User: What chemical problem does a binder face on this putative anti-sigma-factor antagonist from Alphaproteobacteria?

Target sequence: MSITLSVQSAGNVATVVVRGALTSDTQTAFKQQVEPVLSNPSVSKIKLDFSGLQSIEAASSGMLMFLSATAKSKNKSLGVSNANQQVLAVMHKANLGKVLEIA

Starting minibinder, 94 residues: SLLKEYKKEMKEARIAFKKAINVILGIAADSDDPEDKKQGIALFKGLHKFAKANGLEKAMKKALKEVIKEVSKDPKKKRRLEVAKELYKEYFDN

Computed backbone of the complex, before any changes:
């Protein structure tokens, strides 16, 4: 299973549209594609659009927590939108709502 | 050099782990609810699994050491210190 990211920018907001699955096999590719957005000085708000994300392994919650902390260290916000019920359940069980905005 | 690049990457990771660990300790230790401690410990476990899978475990270990040192200076953060030492012993004290 692969993962595909498309980055759309409007001013200081970058929307990252995610398709596929977040697993131990796709986690590195996901992190590598988000890194340029985290490092872009013109970006202050990052929205992960999970509308095309079919599933997430629980182990990927640590990566999302790390990315949220990285964004905060660079004075950026990181949030997630449009996750399906199965992905939301994993994210809720991992308490990610305490460290990033889930809408 | 490759050594210089490696040290820079590890320093940046350590900074991010410190921020994540401080958030986790707030969740686990700043309330009296034992469920909040359980939730914070679960977040720490997930973070450690990520660190191990990505070759960042040493950076995470150093970050927790630094947090313990910083938290030990504040008597109002006694419970954070207790939880942090418990996690260090469980995951990093061989």
């Amino acid at each position: 299973m692969s993962i595909t990211l498309s980055v759309q920018s409007a001013g200081n907001v970058a929307t990252v549209v995610v398709r596929g699955a977040l697993t131990s096999d796709t986690q590195t590719a996901f992190k590598q594609q988000v890194e340029p957005v985290l490092s872009n000085p013109s970006v202050s708000k990052i929205k992960l659009d999970f509308s095309g994300l079919q599933s997430i392994e629980a182990a990927s919650s640590g990566m999302l927590m790390f990315l949220s902390a990285t964004a905060k260290s660079k004075n950026k916000s990181l949030g997630v939108s449009n996750a399906n019920q199965q992905v939301l359940a994993v994210m809720h069980k991992a308490n990610l709502g305490k460290v990033l905005e889930i809408a | 050099s490759l050594l210089k690049e490696y040290k820079k990457e590890m320093k940046e990771a350590r900074i991010a782990f410190k921020k994540a660990i401080n958030v986790i300790l707030g969740i686990a230790a700043d309330s009296d609810d034992p469920e909040d401690k359980k939730q914070g410990i679960a977040l720490f476990k997930g973070l450690h699994k990520f660190a191990k899978a990505n070759g960042l475990e040493k950076a995470m270990k150093k970050a927790l050491k630094e947090v313990i040192k910083e938290v030990s200076k504040d008597p109002k953060k006694k419970r954070r210190l207790e939880v942090a030492k418990e996690l260090y012993k469980e995951y990093f004290d061989n």

Model: It has to cover a mostly helical surface where the target's greasy M63, M65 and F66 lie among polar groups and lysines such as K31, K72 and K98. Burying nonpolar side chains is favorable, but stripping water from polar ones has a cost. The starting design meets this surface with helices 1 and 2. Every structure and outcome here is computed, not measured.

User: With the starting design as the baseline, how is binding affected by F17E+L47P?

Model: Very negatively, in the prediction. Binder F17 in helix 1 rests against target F66, and L47 in helix 2 grazes G62 and F66. The mutant has no reliable docked structure. A charge beside an aromatic ring and a helix-breaking proline are both plausible causes.

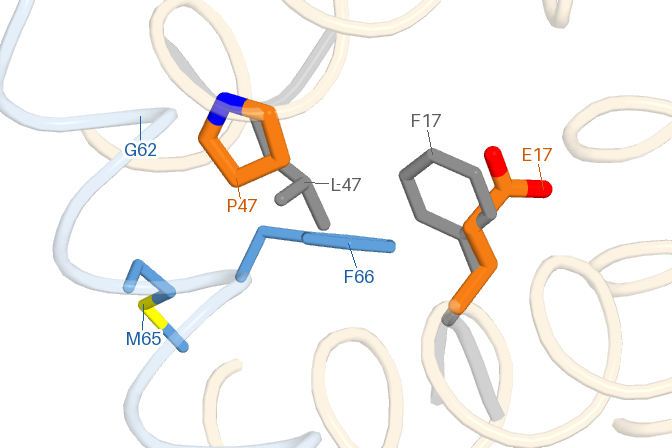
F17E+L47P laid onto the baseline pose near target G62, M65 and F66, with old side chains gray, new ones orange and target residues blue. The close-ups each come from a single predicted structure, whose polar contacts are dashed; some don't hold up in repeat predictions, and the text doesn't count them.

User: True or false: K49A and the baseline bind about equally.

Model: True, as modelled. Lysine and alanine at this helix 2 position both just brush target A59, so the long charged chain seems to add little. The baseline stays.

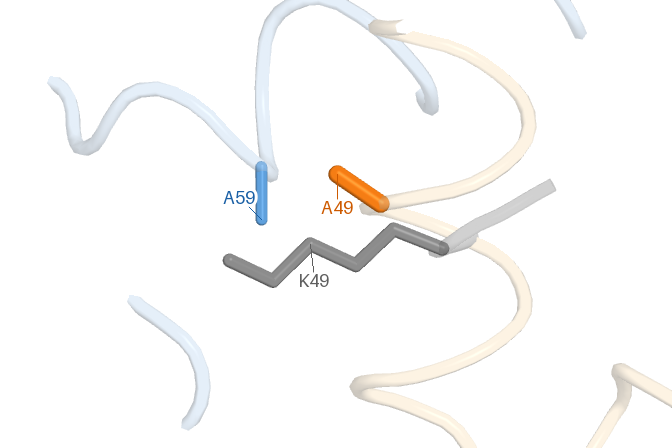
K49A beside target A59.

User: How would you rate F50E+N54E?

Model: Most likely harmful to predicted binding. In helix 2, binder F50 lies against target K31, M63 and F66. Glutamate forms a salt bridge with K31 and keeps F66 but loses M63. Binder position 54 moves from grazing T28 to touching F66, while binder A16 loses F66. The new ion pair apparently cannot repay the lost nonpolar packing.

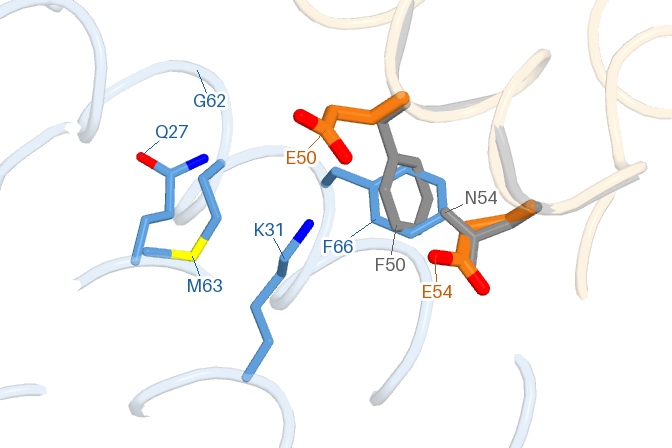
F50E+N54E near target K31, M63 and F66, with the old binder laid onto the new pose.

User: Is G46K a stronger or weaker binder than the baseline?

Model: Much stronger, by prediction, and it becomes the baseline. Glycine in helix 2 hardly reaches target G62, whereas lysine packs against A94. Binder K19 also gains target K72, Q39 hydrogen-bonds to K98, and L47 gains M65, although A20 and I24 lose M65. Replacing glycine may both fill a gap and steady the helix.

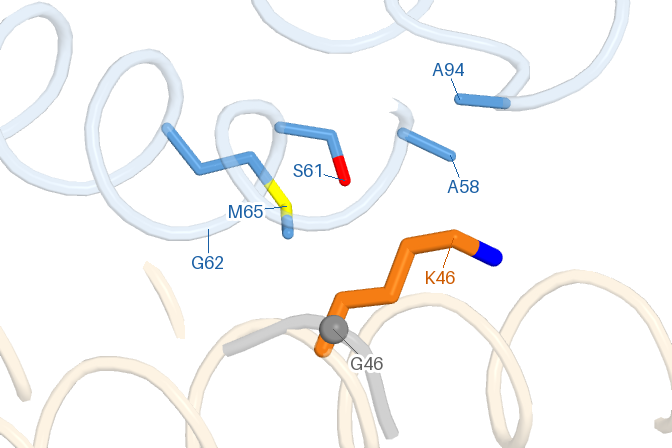
G46K near target S61, G62, M65 and A94.

User: Does F17L+F50R hold onto the target as well as that baseline?

Model: No, it is predicted to hold far less well, and no dependable pose emerges. Both binder phenylalanines touch target F66 in the baseline, and F50 also covers K31, G62 and M63. Arginine would bring positive charge to a greasy patch beside a lysine, but this pair alone cannot assign blame.

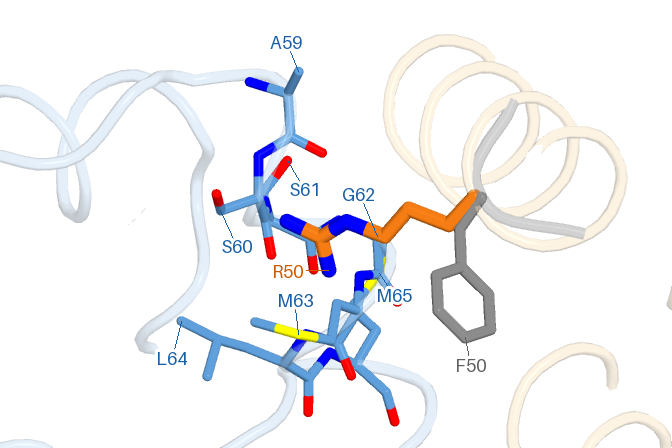
F50R laid onto the baseline pose near target G62, M63 and M65.

User: Would V23K+K46N bind any differently?

Model: Yes, more strongly in the model, so both substitutions enter the baseline. In helix 1, binder V23 only skims target K72, K98 and V99, while the longer lysine settles against V99. Binder N46 trades packing on A94 for a hydrogen bond to S61, and I24 regains M65. Either substitution could supply the gain.

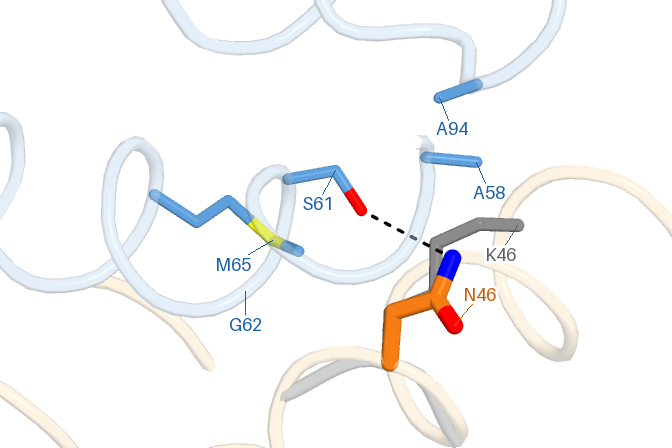
K46N near target S61, M65 and A94.

User: What does E12K+N46G do to binding?

Model: It sharply weakens predicted binding. Binder position 12 in helix 1 loses a faint touch on target K74. Glycine at 46 gives up the S61 hydrogen bond and merely grazes G62 and M65. That agrees with the earlier benefit of replacing this glycine, though the charge reversal may contribute.

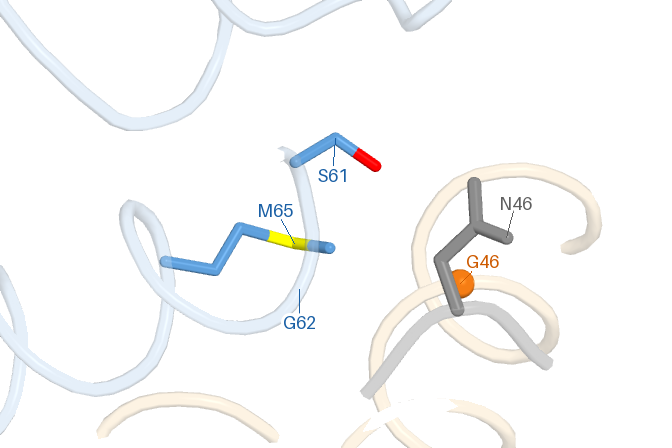
N46G near target S61, G62 and M65.

User: My claim is that F17L+L43Q binds about as well as the baseline. True or false?

Model: False; its computed binding is far worse. Binder L17 still reaches target F66. In helix 2, binder L43 nestles among M65, N95 and V99; glutamine keeps M65 and hydrogen-bonds to the backbone of A94 and N95, but loses V99. Binder K23 gains a hydrogen bond to the K98 backbone, and L47 loses M65. The new bonds may not offset burying a polar amide.

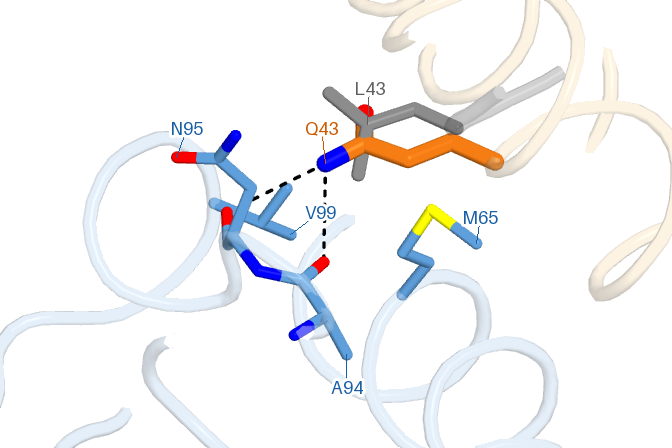
L43Q among target M65, A94, N95 and V99.

User: What is your rating of A16G+L43E?

Model: Very harmful, going by the prediction. In helix 1, binder A16 fits against target F66, A69 and T70, which glycine scarcely reaches. Binder E43 touches M65 and A94 but loses N95 and V99. Binder K19 gains A69, while A13 loses F66 and L47 loses M65. Removing a snug methyl and burying a charge could each be costly.

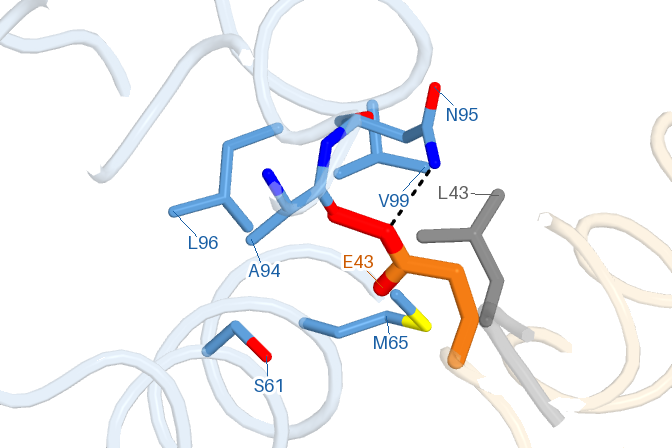
L43E near target M65, A94, N95 and V99.

User: Is K18R+A42E stronger or weaker?

Model: Neither; predicted binding is on par with the baseline, which stays. Binder positions 18 in helix 1 and 42 in helix 2 make no lasting target contact before or after, which probably explains the tolerance.

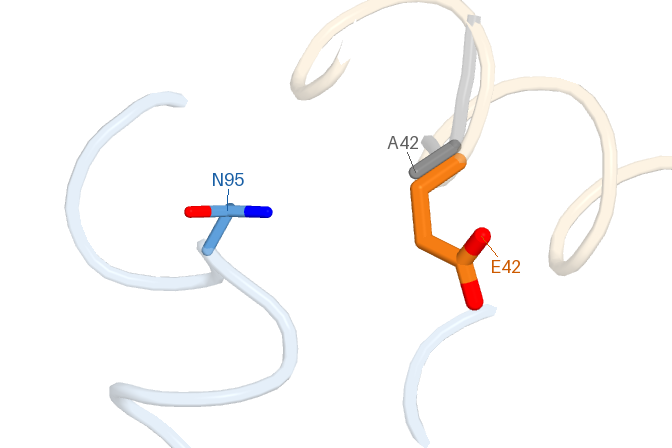
A42E with target N95.

User: Does F50I keep the same grip on the target?

Model: No, its modelled grip is far weaker. Isoleucine keeps target G62 and M63 but loses K31 and F66. Binder A20 gains M65, but A13 loses F66 and L47 loses M65. Being hydrophobic is evidently insufficient here; the ring's reach and flat shape seem to matter.

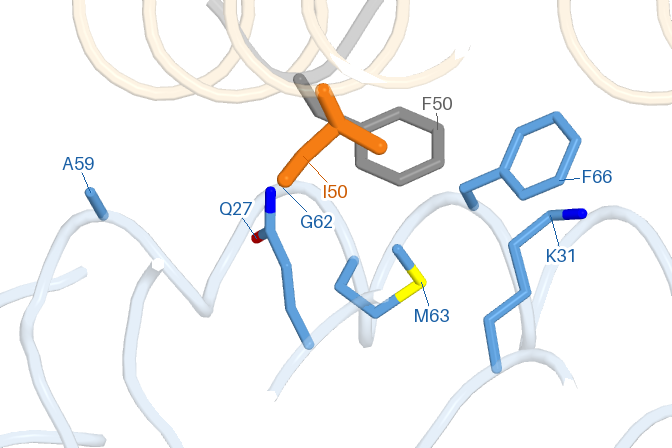
F50I near target K31, G62, M63 and F66.

User: Would A16M+K23R change the binding?

Model: Yes, it is expected to be far weaker. Binder M16 keeps alanine's contacts and adds target S73, but A13 loses F66, perhaps because the bulkier chain props the helix away. Binder R23 leaves V99 and sits near the like-charged K72. Crowding and repulsion are both candidates.

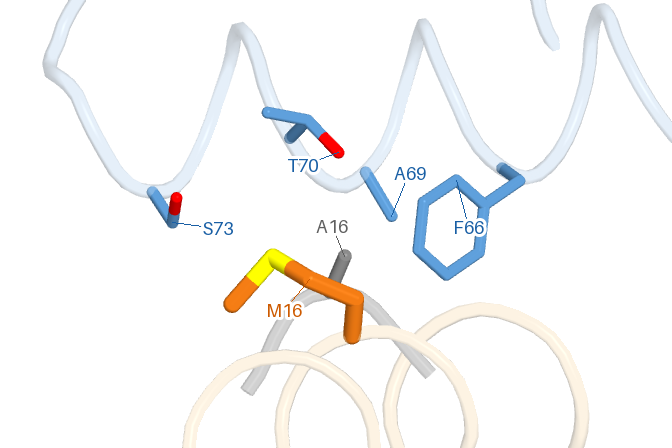
A16M against target F66, A69, T70 and S73.

User: And how is binding affected by F50Q?

Model: Very negatively, as computed. Glutamine still touches target G62, M63 and F66, but loses K31, and binder A13 loses F66. A flexible polar amide is probably a poor stand-in for a broad nonpolar ring, even with similar neighbors.

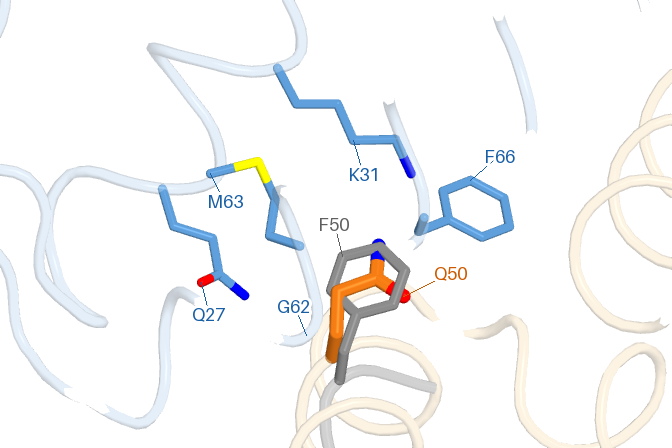
F50Q near target K31, G62, M63 and F66.

User: True or false: I27V+Q39A is about equal to the baseline.

Model: False; it is predicted to bind better, and both substitutions carry forward. Binder position 27 in helix 1 packs against target K98 with either side chain. In helix 2, Q39 touches N95 and hydrogen-bonds to K98, whereas alanine simply packs against both. Smaller side chains may let this edge sit closer, but the contacts do not clearly explain the gain.

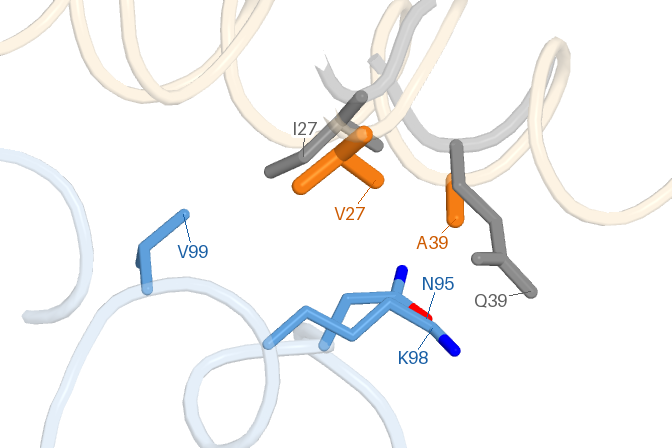
I27V+Q39A near target N95, K98 and V99.

User: How does I15H+L47Y rate?

Model: As very harmful to predicted binding. Binder position 15 in helix 1 loses a slight touch on target S73. Tyrosine at 47 keeps leucine's contacts with M65 and F66 and adds G62, but the salt bridge from binder D36 to target K98 disappears. The larger ring may shift helix 2, though its effect is not isolated.

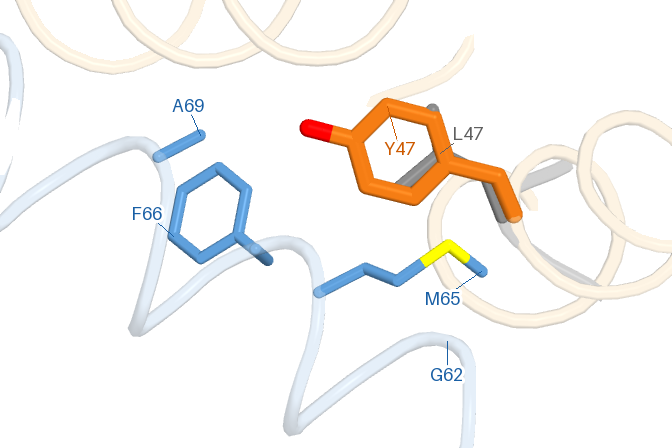
L47Y near target G62, M65 and F66.

User: Is A20V+I24A the stronger or the weaker binder?

Model: Weaker, in the model. Along helix 1, valine at 20 turns a light touch on target M65 into packing, while alanine at 24 abandons M65. Binder K19 gains A69, but A16 loses T70, L47 loses M65 and the D36 salt bridge breaks. Moving bulk one helical turn seems to disturb the wider fit.

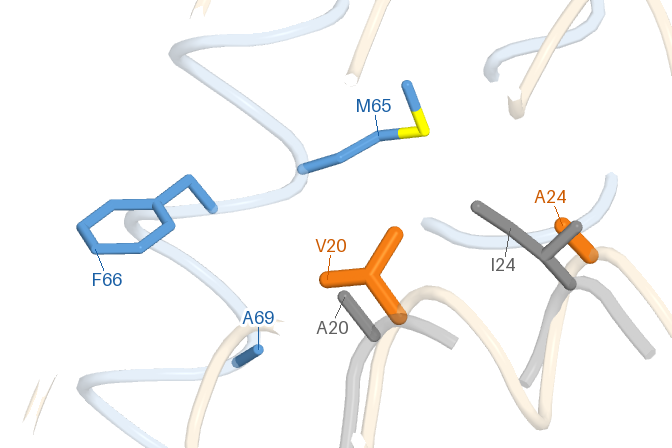
A20V+I24A near target M65, F66 and A69.

User: Does E12D+F17L hold on as well as the baseline?

Model: Yes, about as well by prediction, so the baseline stays. Binder D12 loses a marginal touch on target K74, and L17 packs against F66 as phenylalanine does. This suggests that F50R and L43Q drive the losses in the earlier mutants containing F17L, although the baselines differ.

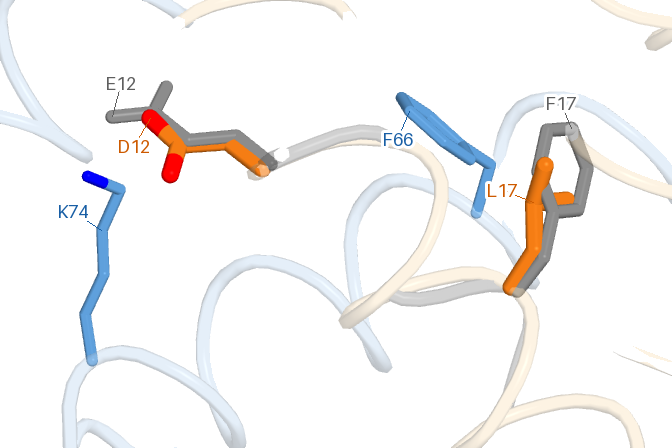
E12D+F17L near target F66 and K74.

User: Which design comes out best overall?

Model: The one carrying V23K+I27V+Q39A+G46N. It has a confidently modelled interface and far better predicted binding than the start.

Final sequence: SLLKEYKKEMKEARIAFKKAINKILGVAADSDDPEDKKAGIALFKNLHKFAKANGLEKAMKKALKEVIKEVSKDPKKKRRLEVAKELYKEYFDN

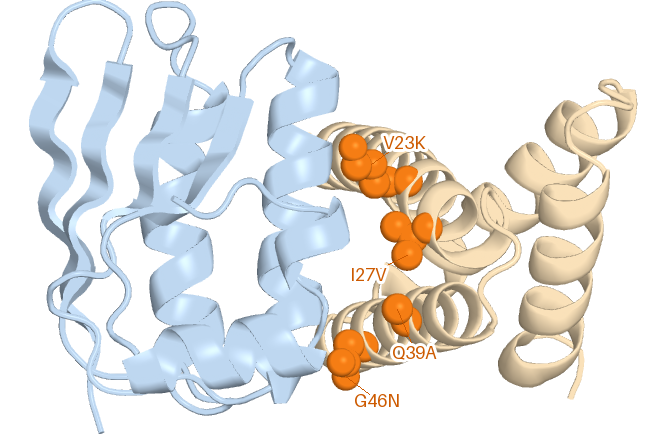
The final complex, with the target pale blue, the binder pale orange and side chains that differ from the start as orange spheres.

User: So what does this target want from a binder?

Model: The predictions favor a close nonpolar fit around target M65 and F66. Binder A13, A16, F17, L47, F50 and L56 surround F66, while I24, L43 and L47 cover M65. The clearest preference is phenylalanine at 50. With less certainty, since their substitutions come in pairs, the predictions favor alanine at 16, leucine at 43 and 47, and isoleucine at 24. Position 17 appears to accept phenylalanine or leucine.

Binder position 46 does better with a side chain, either lysine against target A94 or asparagine bonded to S61. At the rim, the favored design sets K23 against target V99, compact V27 and A39 against K98, and D36 in a salt bridge with K98. Binder positions 18, 42 and 49 tolerate the changes tried.

The predictions argue against glycine at 46, losing the ring at 50 and polar groups at 43. More tentatively, they disfavor glycine or extra bulk at 16, arginine at 23, glutamate at 17, and proline or tyrosine at 47.